# Fitting a minibinder to Ycf3

How can a helical binder cover a surface where greasy and aromatic side chains lie among amides and charges? Nonpolar patches favor burial, while polar groups need partners to replace the water they lose. That is the problem posed by photosystem I assembly protein Ycf3 from Microcystis aeruginosa.

Target sequence, possibly a single domain: MAYLNRGVLYYHQQQEPDLALSDYNQAININPREAQAYANRGVLYYYRQEREKAIRDLRQAAELFRQQGDAFYEEIMKVLRELGAV

Starting binder, 94 residues: MSERERESEEEAEEILKDAKKKMKELLKELRKETPDPEKIRELMRELKRLIRRMKRILRSASHHHHHPHVNNVYTLFALELLRVALAYRRQASR

Predicted starting complex, target first:
Amino acid sequence: MAYLNRGVLYYHQQQEPDLALSDYNQAININPREAQAYANRGVLYYYRQEREKAIRDLRQAAELFRQQGDAFYEEIMKVLRELGAV
Amino acid sequence: MSERERESEEEAEEILKDAKKKMKELLKELRKETPDPEKIRELMRELKRLIRRMKRILRSASHHHHHPHVNNVYTLFALELLRVALAYRRQASR
């Protein structure tokens, strides 16, 4: 949780996408089922022009949200449809 | 939860509500056969202001405690912004 919060801060407040990426990676390392970390890392990868990595992370986030019964599933599916990845 | 945390959550929700409205208007315009470039610029300008406000809330929330509700609101905001970016790219490629 702390690394997820810090990654969000670094990406948006300090505009340091490499630090945000590192924090998202650490959040996933600590909890591989942290769906929001995958979602946020996927968005970051898209803006870094790493489309395939973005799609992989967004798909992982969608699967985890679906398993957890979380409404974020539908929001991520909208993005994946726009990407042509579903 | 502190009063500052509650105020941050309330402001984040209001920003999300306003941003969703602007993003809907922007998506509608971007999907037209002949989008109005001035309307797109104005909607983007307004959306950028909302993004800056959200950034301030995220910084404030991180200084004191973790904020799972603000993180949820942020994730929704980021996903909606990505949808707008994708629509903008599609229009620009035509």
């Amino acid at each position: 949780m702390a690394y997820l919060n810090r990654g969000v801060l670094y990406y948006h407040q300090q505009q340091e996408p490499d630090l945000a990426l590192s924090d998202y990676n650490q959040a996933i390392n600590i909890n591989p089922r942290e769906a929001q970390a995958y979602a946020n890392r996927g968005v970051l990868y898209y803006y870094r022009q790493e489309r395939e990595k973005a799609i992989r992370d967004l798909r992982q986030a969608a699967e985890l949200f679906r398993q957890q019964g979380d409404a974020f599933y539908e929001e991520i599916m909208k993005v994946l449809r726009e990407l042509g990845a579903v | 939860m502190s009063e500052r945390e509650r105020e941050s959550e309330e402001e984040a929700e209001e920003i999300l509500k306003d941003a969703k409205k602007k993003m809907k208007e922007l998506l509608k315009e971007l999907r037209k056969e002949t989008p109005d470039p001035e309307k797109i610029r104005e909607l983007m300008r307004e959306l950028k202001r909302l993004i800056r406000r959200m950034k301030r809330i995220l910084r404030s929330a991180s200084h004191h405690h973790h904020h799972p509700h603000v993180n949820n609101v942020y994730t929704l905001f980021a996903l909606e912004l990505l949808r707008v970016a994708l629509a903008y790219r599609r229009q620009a490629s035509r």

However reasonable they look, all structures and binding effects here are computed, never measured. Each trial edits the binder and is compared with the baseline, the best design so far, which changes only when a variant is predicted to bind better.

## Lysine 48 to arginine

Does exchanging positive side chains in helix 2 matter?

Prediction: The variant performs about the same in silico. Neither residue holds a steady target contact, which probably explains the indifference. Elsewhere, binder Asn71 loses its hydrogen bond to target Asn5.

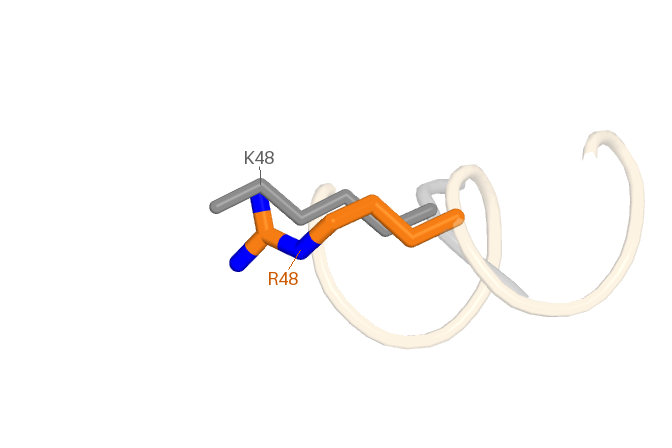
Lysine 48 to arginine, with no target residue near enough to draw; close-ups show old side chains gray, new ones orange and target residues blue. Here and below, any dashes link polar atoms that lie close in one sampled model; a bond that most other predictions lack is treated as absent in the text.

## Asparagine 72 to aspartate

What does a negative charge do early in helix 3?

Prediction: It is predicted to impair binding. Binder Asn72 hydrogen-bonds to target Gln36 and rests against target Phe72; with aspartate, no reliable pose emerges. Losing the amide donor and adding charge near target Asp70 may both contribute.

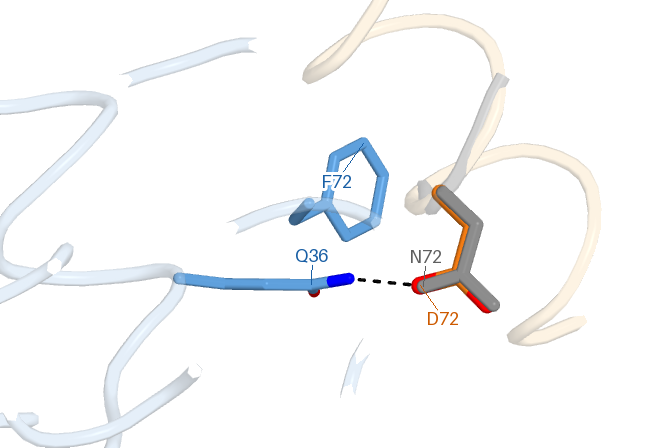
Asparagine 72 to aspartate, with target Gln36 and Phe72.

## Asparagine 72 to arginine

And a positive charge there?

Prediction: This variant outperforms the baseline in silico and replaces it. Arg72 gives up the bond to target Gln36 but keeps contact with target Phe72 and forms a salt bridge with target Asp70. Charge complementarity would explain both edits at this position. Meanwhile, binder Thr75 settles against target Gln36, and binder Lys55 and His66 lose their contacts.

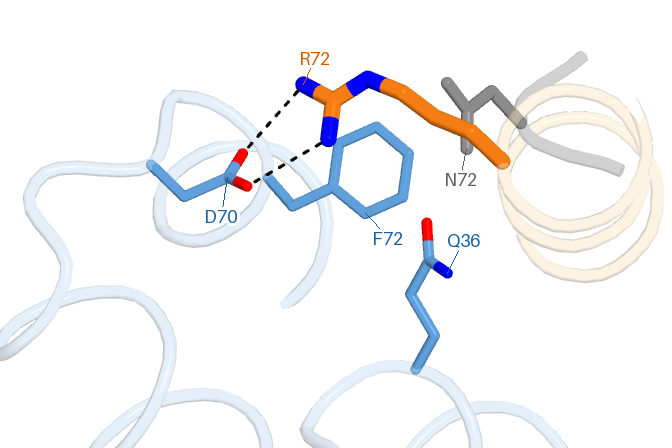
Asparagine 72 to arginine, with target Gln36, Asp70 and Phe72.

## Arginine 90 to serine

What follows from shortening this residue late in helix 3?

Prediction: Modelled binding is essentially unchanged. Binder Arg90 only grazes target Glu82 and serine makes no lasting contact, so there seems little to lose.

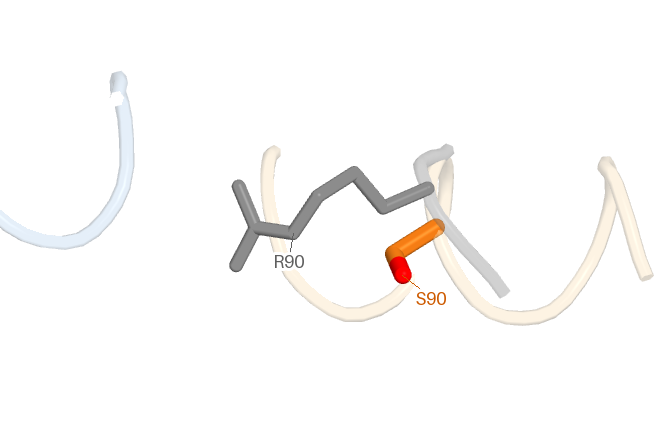
Arginine 90 to serine, with no target residue near enough to draw.

## Lysine 48, isoleucine 51 and alanine 78, each to arginine

How do three arginines across helices 2 and 3 fare?

Prediction: The result is a poorer predicted binder. Binder positions 48 and 51 have no steady contacts before or after. Where binder Ala78 brushes target Val43, arginine presses against it and hydrogen-bonds to target Tyr24 and Asn40. The pose also shifts, perhaps to accommodate the bulk, though no single edit can be blamed. New hydrogen bonds need not mean a better fit.

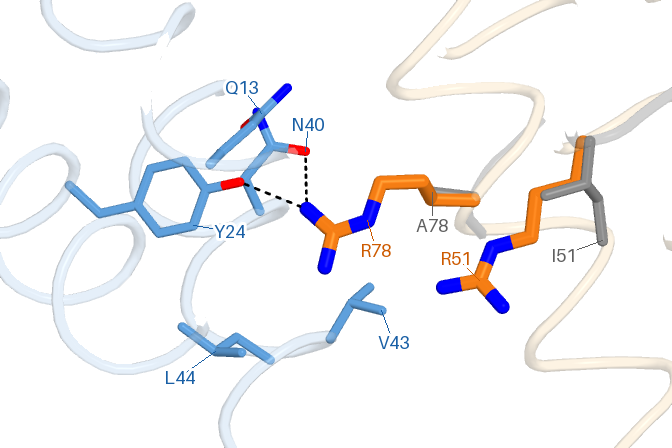
Alanine 78 and isoleucine 51 to arginine, with target Gln13, Tyr24, Asn40, Val43 and Leu44.

## Leucine 82 to histidine

How does a polar ring suit the middle of helix 3?

Prediction: The variant underperforms by a wide margin in silico. Binder Leu82 nestles against target Tyr46 and Val79, whereas histidine yields no trustworthy pose. This largely nonpolar patch probably cannot satisfy the ring's nitrogens or match its flat shape.

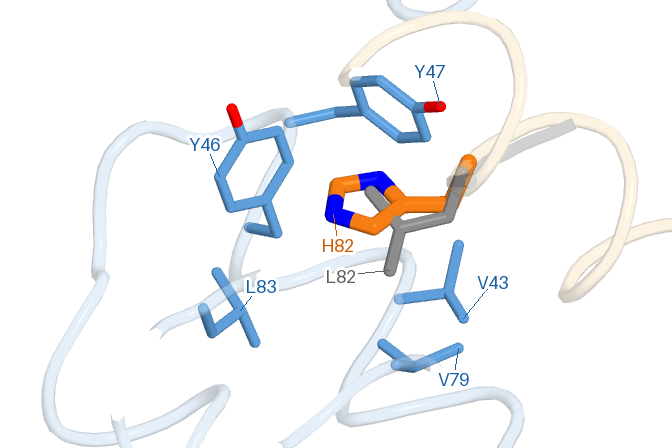
Leucine 82 to histidine, overlaid on the earlier pose, with target Val43, Tyr46, Tyr47, Val79 and Leu83.

## Arginine 83 to histidine

What about histidine one position along?

Prediction: Computed binding holds level. Binder Arg83 lies against target Lys78 and Val79, bringing like charges together. Histidine avoids that pairing and touches target Lys78 and Glu82, but both it and binder Leu79 lose contact with target Val79. Gains and losses may cancel.

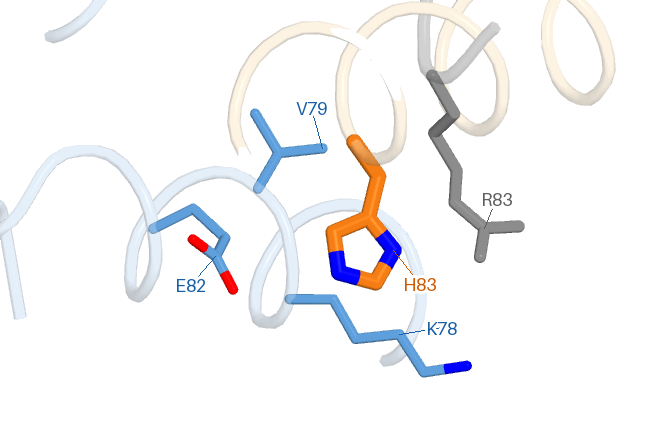
Arginine 83 to histidine, with target Lys78, Val79 and Glu82.

## Arginine 90 to tyrosine

What does an aromatic ring do here?

Prediction: It makes no clear difference in silico. Binder Arg90's glancing touch on target Glu82 disappears, and tyrosine, like serine, finds no steady partner.

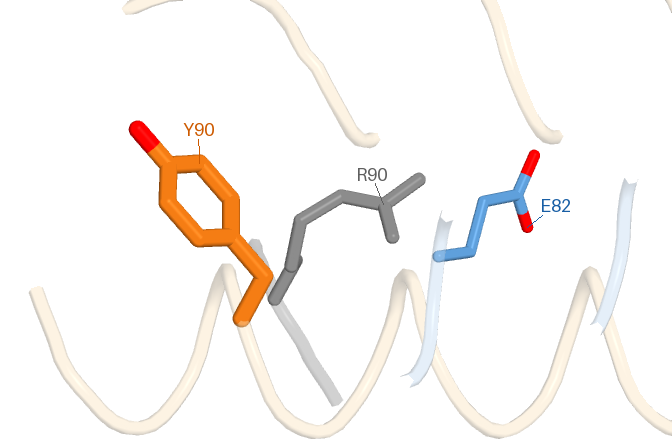
Arginine 90 to tyrosine, with target Glu82.

## Isoleucine 51 to valine

Does trimming one carbon in helix 2 register?

Prediction: The two designs are comparable predicted binders. Neither side chain engages the target steadily, and both offer similar branched, nonpolar chemistry.

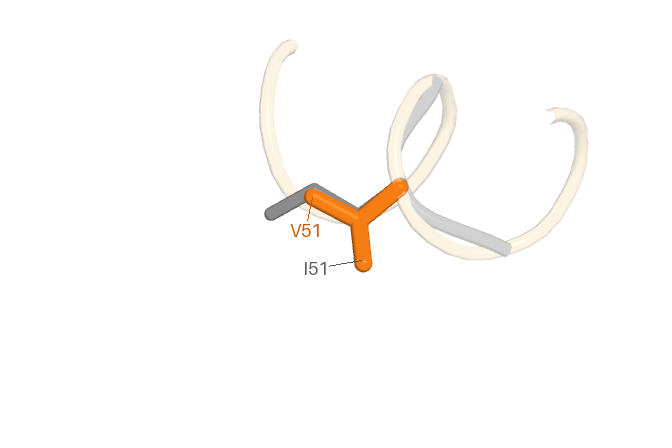
Isoleucine 51 to valine, with no target residue near enough to draw.

## Leucine 76 to isoleucine

What happens when this helix 3 side chain branches nearer the backbone?

Prediction: Modelled binding stays where it is. Binder Leu76 touches target Phe72 and Glu75; isoleucine retains only Phe72. Binder Leu79 also reaches that ring now, possibly compensating.

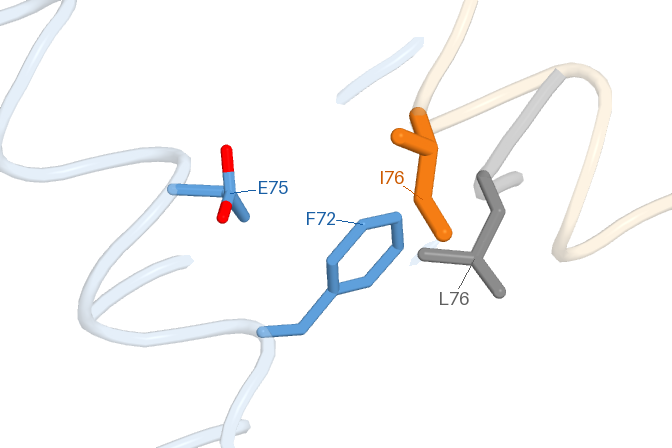
Leucine 76 to isoleucine, with target Phe72 and Glu75.

## Alanine 85 to valine

How do two extra carbons fare here in helix 3?

Prediction: The edit is predicted to improve binding and joins the baseline. Binder Ala85 scarcely reaches target Tyr47, while valine sits against it, plausibly filling a gap with nonpolar surface. Elsewhere, binder Lys55 regains target His12, and binder Thr75 slips off target Gln36.

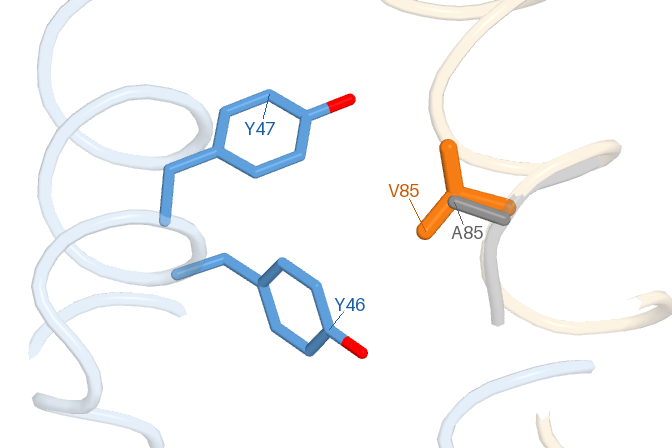
Alanine 85 to valine, with target Tyr46 and Tyr47.

## Lysine 55 to glutamine

What does a neutral amide do in helix 2?

Prediction: The variant matches the baseline in silico. Binder Lys55 leans on target His12, while glutamine only skims target His12 and Gln15. The positive charge appears dispensable.

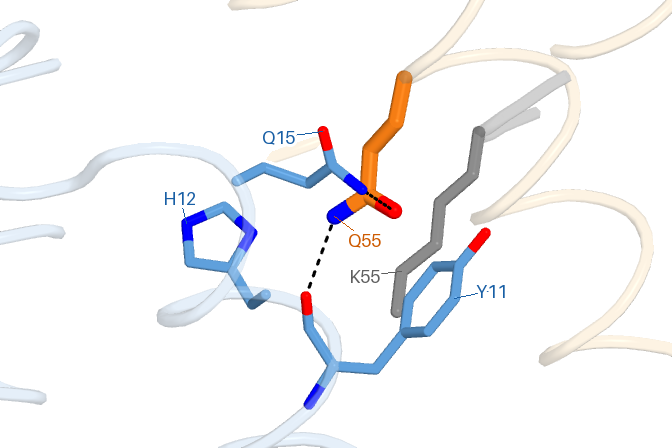
Lysine 55 to glutamine, with target Tyr11, His12 and Gln15.

## Leucine 58 to methionine

Does a more flexible side chain matter one turn along?

Prediction: No appreciable change in binding is expected. Both residues rest on target Val8, which seems to accept either nonpolar shape.

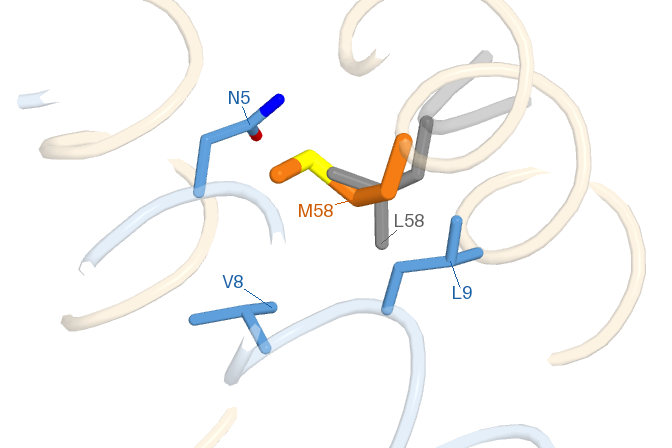
Leucine 58 to methionine, with target Asn5, Val8 and Leu9.

## Histidine 63 to lysine, leucine 76 to methionine and leucine 86 to valine

What comes of one edit in helix 2 and two in helix 3?

Prediction: Together they give a better predicted binder, and all three enter the baseline. Binder position 63 still has no steady contact. Met76 keeps leucine's partners, target Phe72 and Glu75, and Val86 likewise keeps target Tyr46, Glu82 and Leu83. These unchanged contacts do not explain the gain, and no edit can be credited alone.

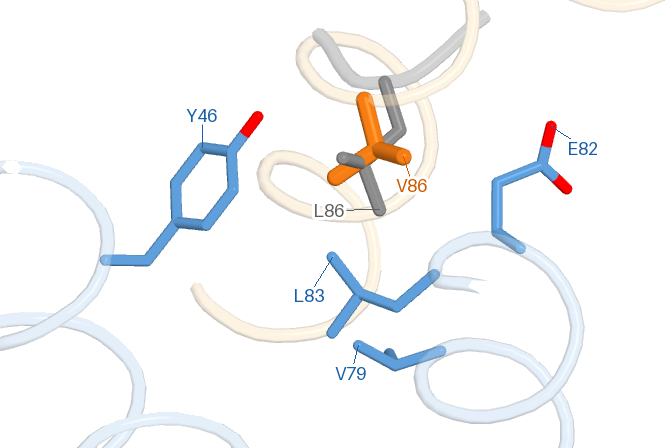
Leucine 86 to valine, with target Tyr46, Val79, Glu82 and Leu83.

## Arginine 59 to histidine

How does a shorter, mostly neutral residue do here in helix 2?

Prediction: It performs on a par with arginine in silico. Each lies against target Gln13, a contact that apparently needs no charge.

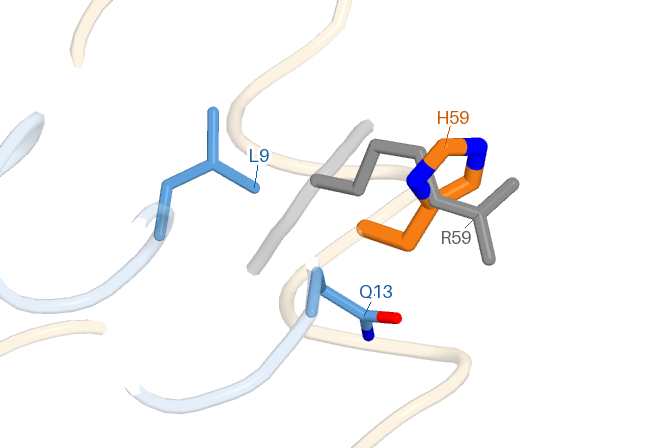
Arginine 59 to histidine, with target Leu9 and Gln13.

## Valine 86 to isoleucine

What does an added carbon do at this helix 3 position?

Prediction: Computed binding is much the same. Isoleucine meets target Tyr46, Glu82 and Leu83 just as valine does, suggesting some latitude in size.

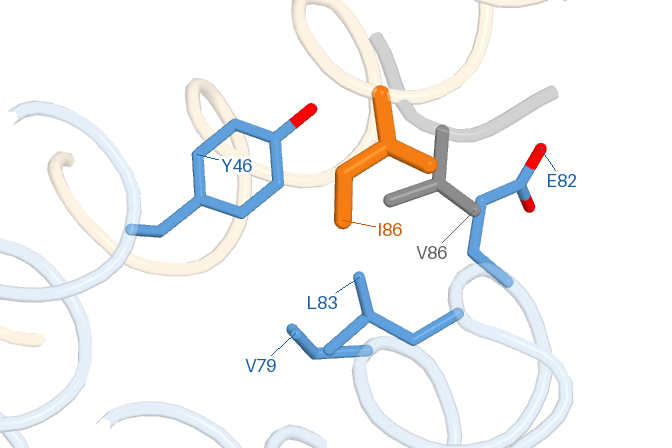
Valine 86 to isoleucine, with target Tyr46, Val79, Glu82 and Leu83.

## Tyrosine 74 to phenylalanine, threonine 75 to valine and arginine 83 to histidine

How does helix 3 respond to this combination?

Prediction: The edits are predicted to impair binding. Binder Phe74 keeps tyrosine's packing on target Val8 and His12 but loses the hydrogen bond to His12. Binder Thr75 hydrogen-bonds to target Gln36 and Asn40 in this baseline; valine retains only its contact with target Phe72. Binder His83 again trades target Val79 for Glu82, now with a hydrogen bond. Since that edit alone changes little on an earlier baseline, the missing hydroxyls are the likelier cause, though neither is tested separately.

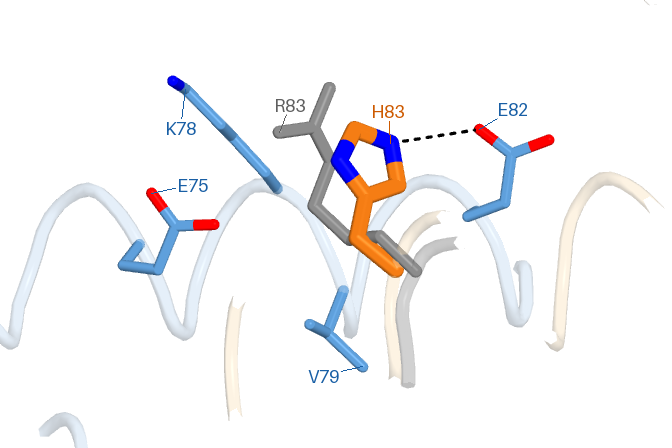
Arginine 83 to histidine, with target Glu75, Lys78, Val79 and Glu82.

## Lysine 55 to leucine

What does a hydrocarbon side chain do at this helix 2 position?

Prediction: The variant underperforms in silico. Binder Lys55 touches target His12, whereas leucine has no stable partner. Glutamine is tolerated with little contact, so polarity may matter more than packing beside the target's histidine and glutamines.

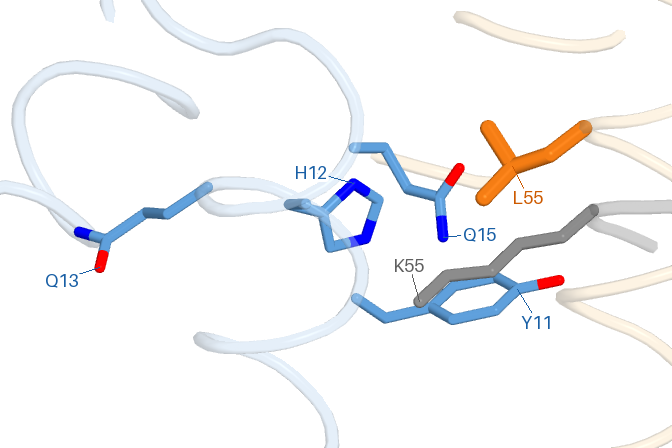
Lysine 55 to leucine, with target Tyr11, His12, Gln13 and Gln15.

## What this target wants

The best design is a far better predicted binder than the start, with a confidently modelled interface. It carries asparagine 72 to arginine, alanine 85 to valine, histidine 63 to lysine, leucine 76 to methionine and leucine 86 to valine.

Final sequence: MSERERESEEEAEEILKDAKKKMKELLKELRKETPDPEKIRELMRELKRLIRRMKRILRSASKHHHHPHVNRVYTMFALELLRVVVAYRRQASR

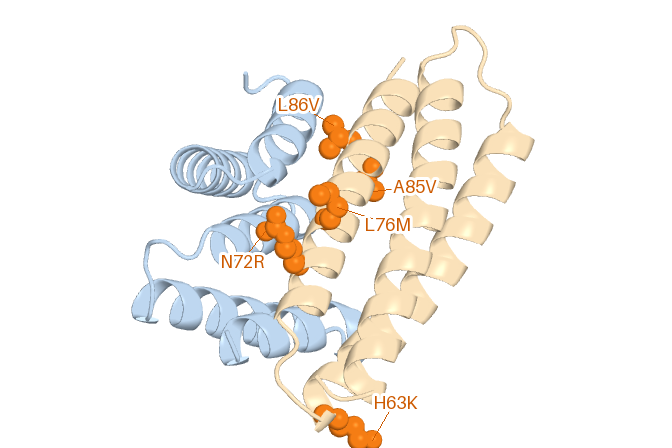
The final complex, target pale blue and binder pale orange, with side chains that differ from the start as orange spheres.

Binder helix 3 carries most of the interface. The predictions favor nonpolar side chains at binder positions 76, 79, 82, 85 and 86, covering target Phe72, Ile76, Val79, Val43, Tyr46, Tyr47 and Leu83. Leucine suits position 82, valine suits 85, and 76 and 86 allow some variety.

Around that core, they favor arginine at binder position 72, opposite target Asp70, and probably the hydroxyls of binder Tyr74 and Thr75, which bond to target His12, Gln36 and Asn40. In helix 2, they favor a polar residue at 55 and accept leucine or methionine at 58, against target Val8.

They disfavor aspartate at binder position 72, leucine at 55, the combined arginines at 48, 51 and 78, and above all histidine at 82.